Editing a nanobody against histone H1.X

The starting design is a 115-residue nanobody (VHH) that has no reliably predicted position on its target, the H15 domain of histone H1.X from Caenorhabditis elegans. All structures and outcomes here are computed, and none comes from a measurement of binding.

Target sequence: HHPSYMDMIKGAIQAIDNGTGSSKAAILKYIAQNYHVGENLPKVNNHLRSVLKKAVDSGDIEQTRGHGATGSFRMGK

Starting design: QLQLVESGGGLVQAGGSMRLSCAASRNIENDLVGWHRQAPGKQRELVAKIFLGRTLYADSVKGRFTISRDNTKNTVYLQMNSLKVEDTAVYYCAAFDFDTIKQYWGQGTQVTVSS

Backbone model:
């Protein structure tokens, strides 16, 4: 069991809290370490990429570097 | 490329102990490493995982199983105490490489707990 991907992403960004944003790799490491996301981590990575794109499009999360699901991410304002 | 080799499985009486080993073909201290198990007719499930000193256990094994690592031997262990018949399964070692986004699996080792 785990929260929604959006909630896990928000939790990861807030826990890392470095002021300049968190890479997808850092978010994935946090999620893999702290949540029961199953045994297929490549699949988890694909879901993470998809939800990050949606969250940036909606403004819930700001992409501070790169585009698509690359670069760094922080909480939106 | 990463090869994982499990060892230490076998037959044990209920209440007994057993230690599984997972030897890796390279340093895995920065990989997420876990033990999974699959009982006959059931889906494979996570038993324990370790990443950078943080551990997580399935509720069914908490207090009985301990995951640990020896980075000098590129080896991860699963110490299983107070074994129950329900722990009978094939146990698999898995490692996730965050740099390549690849997950690697060992061949599995059978653990059989007799009453």
């Amino acid at each position: 069991h785990h929260p929604s991907y959006m909630d896990m992403i928000k939790g990861a960004i807030q826990a890392i809290d470095n002021g300049t944003g968190s890479s997808k790799a850092a978010i994935l490491k946090y999620i893999a370490q702290n949540y029961h996301v199953g045994e297929n981590l490549p699949k988890v990575n694909n879901h993470l990429r998809s939800v990050l794109k949606k969250a940036v499009d909606s403004g819930d999360i700001e992409q501070t570097r790169g585009h698509g699901a690359t670069g760094s991410f922080r909480m939106g304002k | 490329q990463l090869q994982l080799v499990e060892s230490g499985g076998g037959l044990v009486q209920a209440g007994g102990s057993m230690r599984l080993s997972c030897a890796a073909s390279r340093n895995i201290e920065n990989d997420l490493v876990g033990w999974h198990r699959q009982a006959p007719g059931k889906q494979r499930e996570l038993v324990a995982k370790i990443f950078l000193g943080r551990t997580l256990y399935a509720d069914s094994v908490k207090g009985r199983f301990t995951i640990s690592r020896d980075n000098t031997k590129n080896t991860v262990y699963l110490q299983m105490n107070s074994l129950k018949v329900e722990d009978t399964a094939v146990y698999y070692c898995a490692a996730f490489d965050f740099d390549t986004i690849k997950q690697y699996w060992g061949q599995g080792t059978q653990v059989t707990v007799s009453s």

Residues are numbered sequentially along each chain, not by an antibody scheme. Every edit is to the binder, in the regions called CDR1, CDR2 and CDR3, and each round is compared with the working design, meaning the best one so far.

Round 1. Consider T100->Y in CDR3. Does it raise, lower, or preserve binding to the target?

Prediction: Lowers it. A small polar side chain becomes a large aromatic one, but neither version can be placed on the target with confidence, so there are no contacts to explain the loss. The starting design remains the working design.

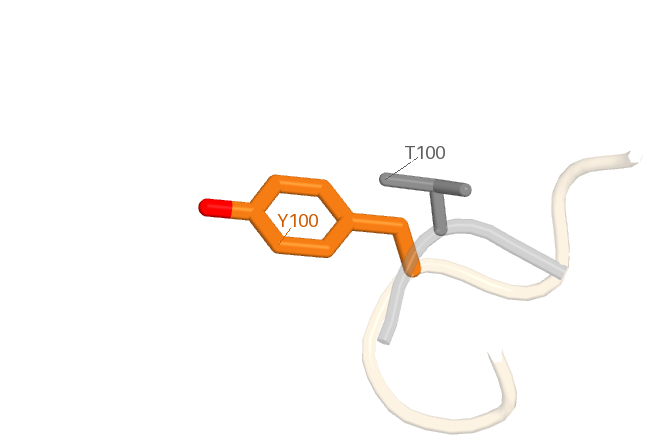
The T100->Y edit, with the old side chain gray and the new one orange; target residues, blue in these close-ups, are too distant to appear here. Here and below, any dashes link polar atoms that lie close in one sampled model; the text follows the consensus of the predictions, so the two can differ.

Round 2. Does F98->D/Q103->K, both in CDR3, confer improved recognition of the target?

Prediction: No, recognition worsens. One edit trades an aromatic ring for a negative charge, and the other puts a positive charge in place of a neutral amide. The binder's position is uncertain before and after, and the loss cannot be assigned to either edit. Both are dropped.

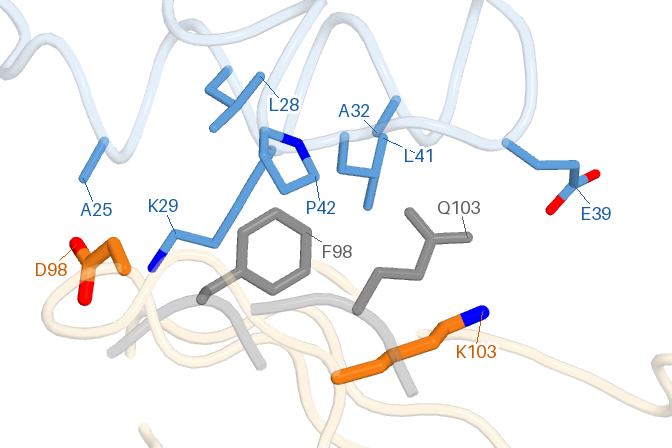
F98->D/Q103->K, with target residues including L28, K29, A32, E39, L41 and P42.

Round 3. Is binding to the target preserved in the K49->L variant, edited in CDR2?

Prediction: Yes, essentially preserved. Leucine removes a charge and a hydrogen-bond donor, and the binder still finds no definite place on the target. A tie between two such designs says little about what this position could do in a formed interface. K49 stays.

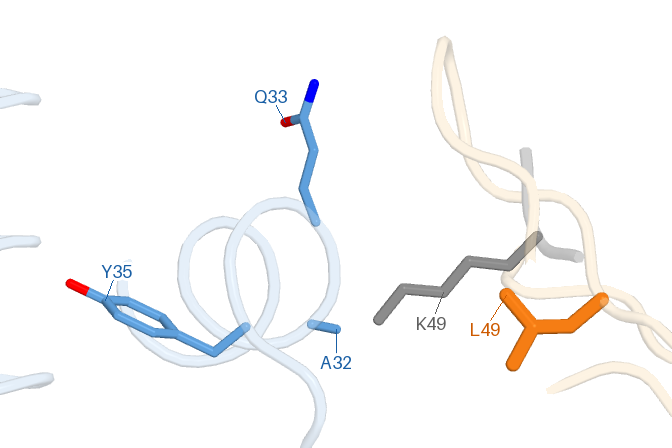
K49->L, with target residues A32, Q33 and Y35.

Round 4. What does F51->Y in CDR2 do to affinity for the target?

Prediction: Raises it. Where the F51 design has no dependable placement, this one settles with Y51 against K29 and Q33, both in a target helix. Tyrosine keeps a ring that can lie along the carbon portions of those side chains, and its hydroxyl may suit their polar ends, although no hydrogen bond from it is identified. F51->Y enters the working design.

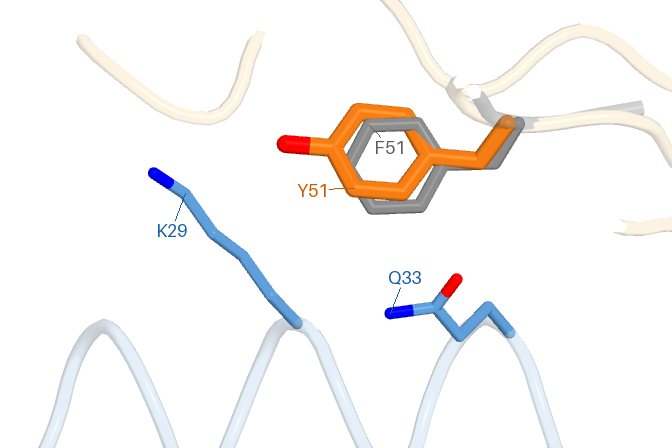
F51->Y, with target residues K29 and Q33.

Round 5. Consider D31->Y in CDR1. Does it raise, lower, or preserve binding?

Prediction: Raises it slightly. Neither the aspartate nor the tyrosine keeps a consistent contact with the target, so contacts do not explain the gain. An indirect effect of charge or loop shape is possible. D31->Y is carried forward alongside F51->Y.

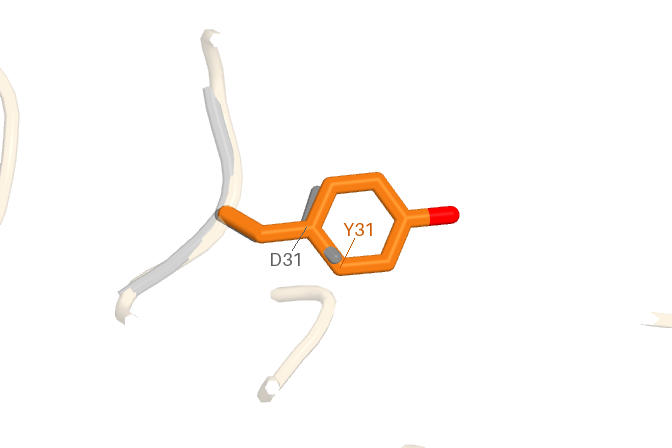
D31->Y, with no target residue near enough to draw.

Round 6. Does Y31->F in CDR1 confer improved recognition of the target?

Prediction: No; recognition is about the same. Neither ring engages the target steadily, which fits the hydroxyl making little difference here, in contrast to binder position 51. The working design keeps Y31.

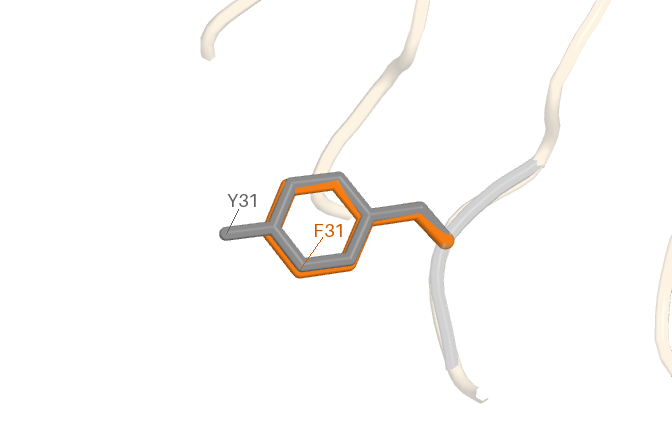
Y31->F, with no target residue within drawing range.

Round 7. Is binding preserved in the Y31->F/D97->N variant, edited in CDR1 and CDR3?

Prediction: Yes, essentially preserved. Neither position holds a contact with the target before or after. Since Y31->F alone is also about neutral, replacing the charged D97 with a similarly sized amide appears to matter little here. Neither edit is adopted in this round.

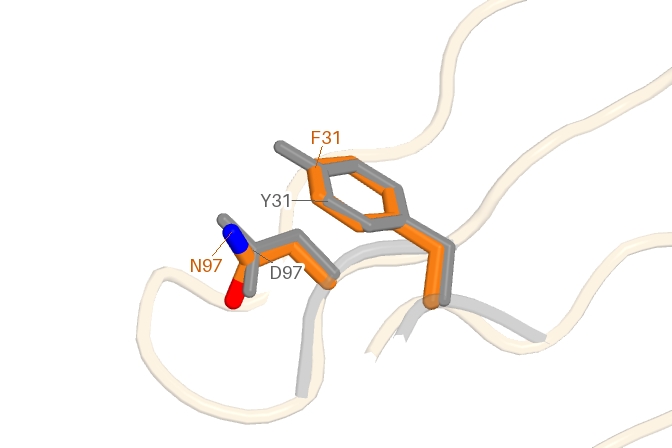
Y31->F/D97->N, with no target residue close enough to show.

Round 8. What does D97->N/K102->P, both in CDR3, do to affinity?

Prediction: Lowers it sharply. Neither original residue has a lasting target contact, yet the variant loses its defined position on the target. Proline restricts the backbone and removes an amide hydrogen, so it may distort CDR3. The tolerance of D97->N in round 7 makes proline the likelier cause, though it is not tested alone. The pair is discarded.

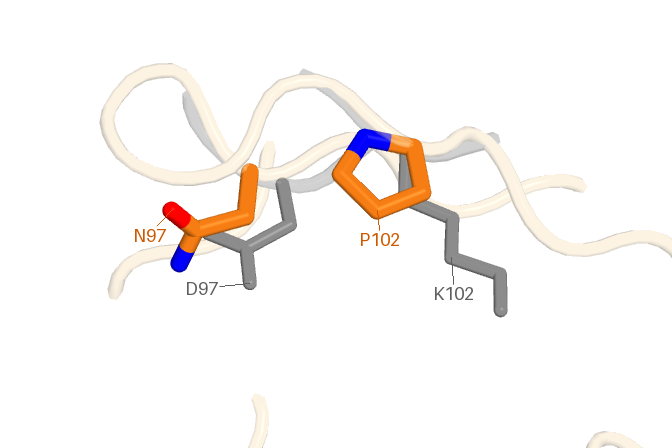
D97->N/K102->P, with no target residue near enough to appear.

Round 9. Consider F96->Q in CDR3. Does it raise, lower, or preserve binding?

Prediction: Lowers it greatly. In the working design, F96 nestles against target L28, L41 and P42, a nonpolar patch formed by helical residues. With glutamine, the binder can no longer be placed reliably. A flexible polar amide is probably a poor substitute for a flat hydrophobic ring on this surface. F96 stays.

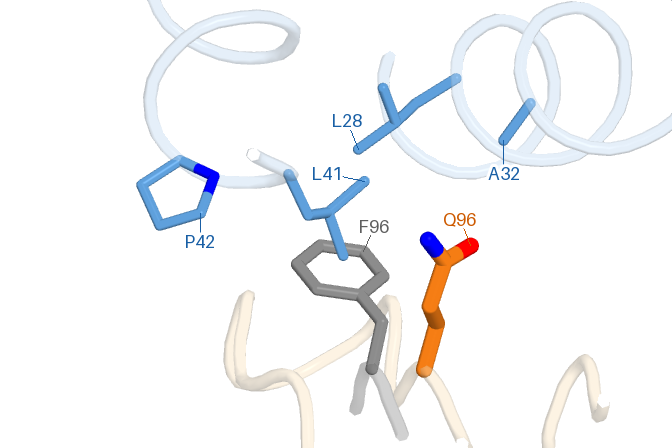
F96->Q, with target residues L28, A32, L41 and P42.

Round 10. Does F96->Y in CDR3 confer improved recognition of the target?

Prediction: No, recognition is far worse. The ring that meets target L28, L41 and P42 is retained, but the binder's placement again becomes uncertain. The added hydroxyl may crowd the patch or be buried without a partner. Together with round 9, this suggests a site that needs a closely fitting, nonpolar side chain. The working design keeps F96.

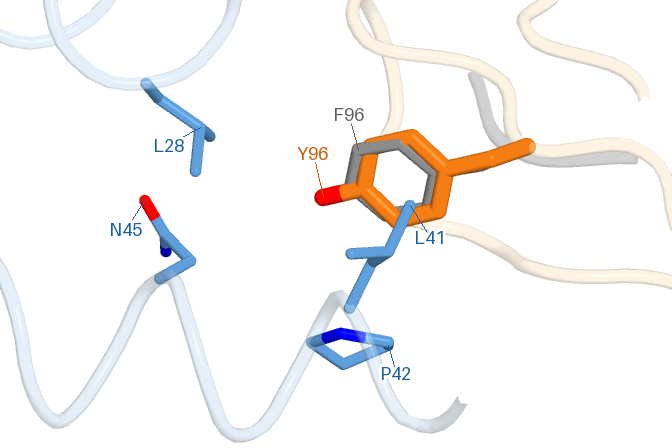
F96->Y, with target residues L28, L41, P42 and N45.

Round 11. Is binding preserved in the I101->Y variant, edited in CDR3?

Prediction: No, it's reduced. I101 rests against target P42 and N45. Tyrosine keeps N45, reaches target L28 and forms a hydrogen bond to target K24, but gives up P42. The larger side chain may fit less well, and a bond to a lysine that water can already satisfy may repay little. I101 is retained.

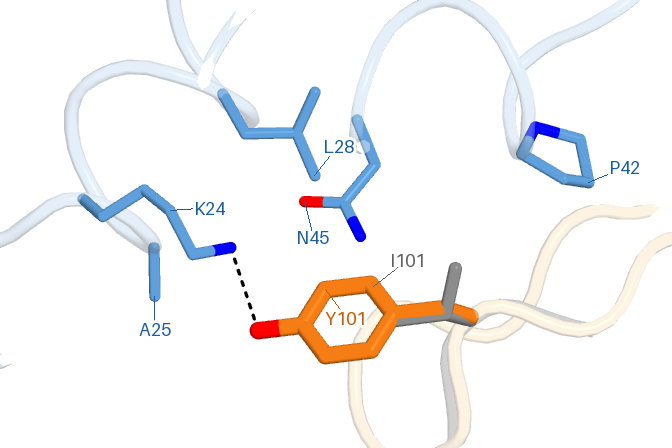
I101->Y, with target residues K24, A25, L28, P42 and N45.

Round 12. What does L56->S/I101->T, in CDR2 and CDR3, do to affinity?

Prediction: Leaves it about unchanged. Serine loses the leucine's contacts with target loop residues Y35 and H36, while threonine keeps target N45 but not P42. Elsewhere, binder K49 loses its hydrogen bond to the backbone of target Y35, and the binder's own H36, in the framework, gains one to target E39. That gain may offset the losses, but the effects cannot be separated. Neither edit is kept.

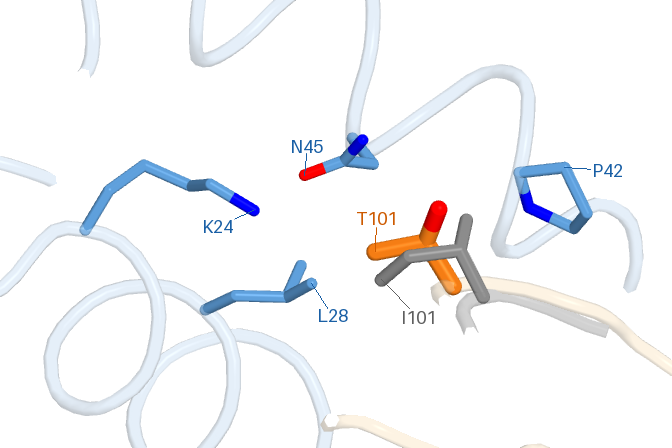
The I101->T edit, with target residues K24, L28, P42 and N45.

Round 13. Consider R54->N in CDR2. Does it raise, lower, or preserve binding?

Prediction: Raises it. Arginine only grazes target Q33, whereas asparagine forms a hydrogen bond with it. The shorter amide, able both to donate and to accept, plausibly matches the glutamine better. Shedding a positive charge near a lysine-rich target might also help. R54->N joins the working design.

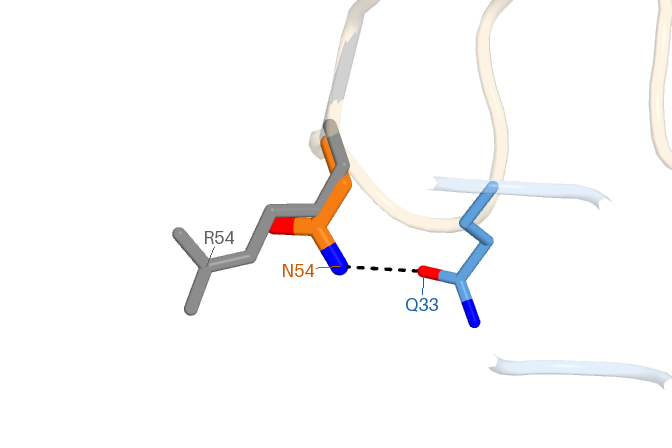
R54->N, with target residue Q33.

Round 14. Does L32->Y/L56->S, in CDR1 and CDR2, confer improved recognition?

Prediction: No; recognition is essentially unaffected. Binder L32 touches target A32, and tyrosine extends that contact to target L41. Serine again gives up target Y35 and H36. Binder K49 loses its hydrogen bonds to the backbone of target A32 and Y35, while binder H36 gains one to target E39. This looks like an even exchange of contacts, and the working design keeps both leucines.

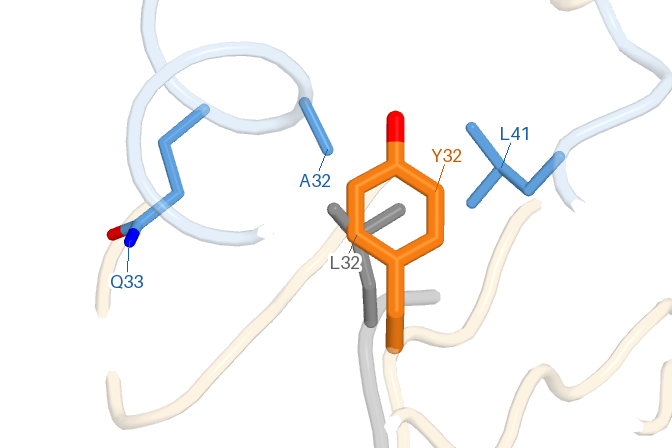
The L32->Y edit, with target residues A32, Q33 and L41.

Round 15. Is binding preserved in the F98->Y variant, edited in CDR3?

Prediction: No, it's greatly reduced. Either ring lies against target L28, K29 and A32, but the surrounding contacts change. Binder Y51 gains a hydrogen bond to target K29 and loses its packing against Q33. Binder L32 parts from target A32, and binder K49 loses its bond to the backbone of target Y35. Accommodating the hydroxyl seems to disturb neighbouring parts of the interface. F98 stays.

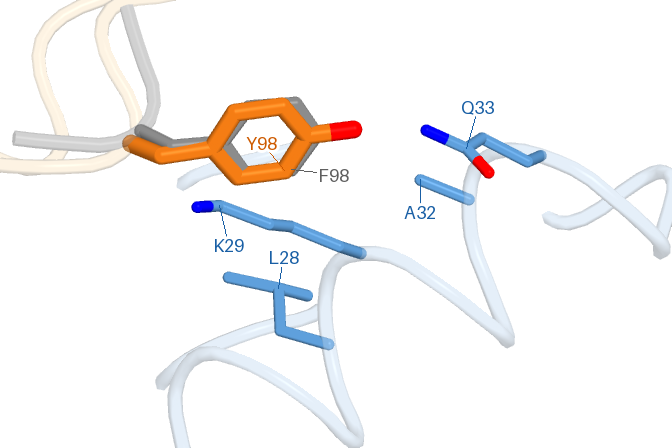
F98->Y, with target residues L28, K29, A32 and Q33.

Round 16. What does G53->T/D97->N, in CDR2 and CDR3, do to affinity?

Prediction: Raises it slightly. Neither position touches the target consistently in either version, so the contacts offer no explanation. Threonine could stiffen CDR2 between Y51 and N54, and D97->N looks neutral in round 7, but neither edit is tested alone on this working design. Both are carried forward.

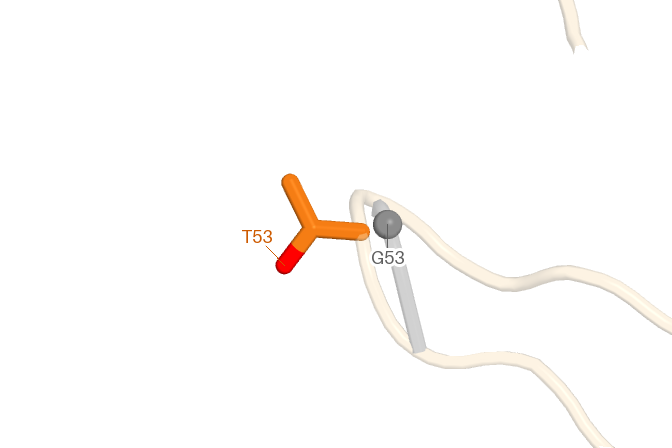
The G53->T edit, with no target residue close enough to draw.

The best design overall is D31->Y/F51->Y/G53->T/R54->N/D97->N. It is predicted to bind far better than the starting design, with moderate confidence in the modelled interface.

Final design: QLQLVESGGGLVQAGGSMRLSCAASRNIENYLVGWHRQAPGKQRELVAKIYLTNTLYADSVKGRFTISRDNTKNTVYLQMNSLKVEDTAVYYCAAFNFDTIKQYWGQGTQVTVSS

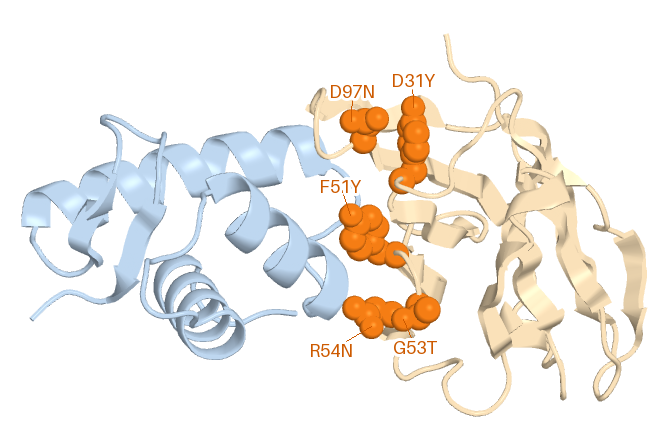
The whole final complex, with the target pale blue, the binder pale orange and the side chains that differ from the start as orange spheres.

What does this target want from a binder?

The predictions favor a nonpolar centre supplied by CDR3: F96 against target L28, L41 and P42, and F98 against target L28, K29 and A32. Beside them, binder I101 meets target P42 and N45, where a compact side chain fares better than tyrosine.

At target Q33 they favor neutral side chains with polar groups, with binder Y51 providing packing and N54 a hydrogen bond. Each improves predicted binding as a single edit. Binder Y31 and the T53/N97 pair bring only slight gains, without lasting contacts.

Around this centre, binder L32 meets target A32, binder L56 covers target Y35 and H36, and binder K49 bonds to the backbone of target A32 and Y35. The L56 and K49 contacts appear exchangeable for others at little predicted cost. Target E39 lies against binder framework residues H36, R44 and W105, forming a salt bridge with R44, while binder Q103 bonds to the backbone of target E39 and L41 and touches P42. No round isolates the worth of those four binder residues.

The predictions argue against glutamine at binder position 96, against tyrosine at 101 and, tentatively, against proline at 102. Above all, they favor keeping phenylalanine at 96 and 98, where the same added hydroxyl that helps at position 51 brings a large loss in predicted binding.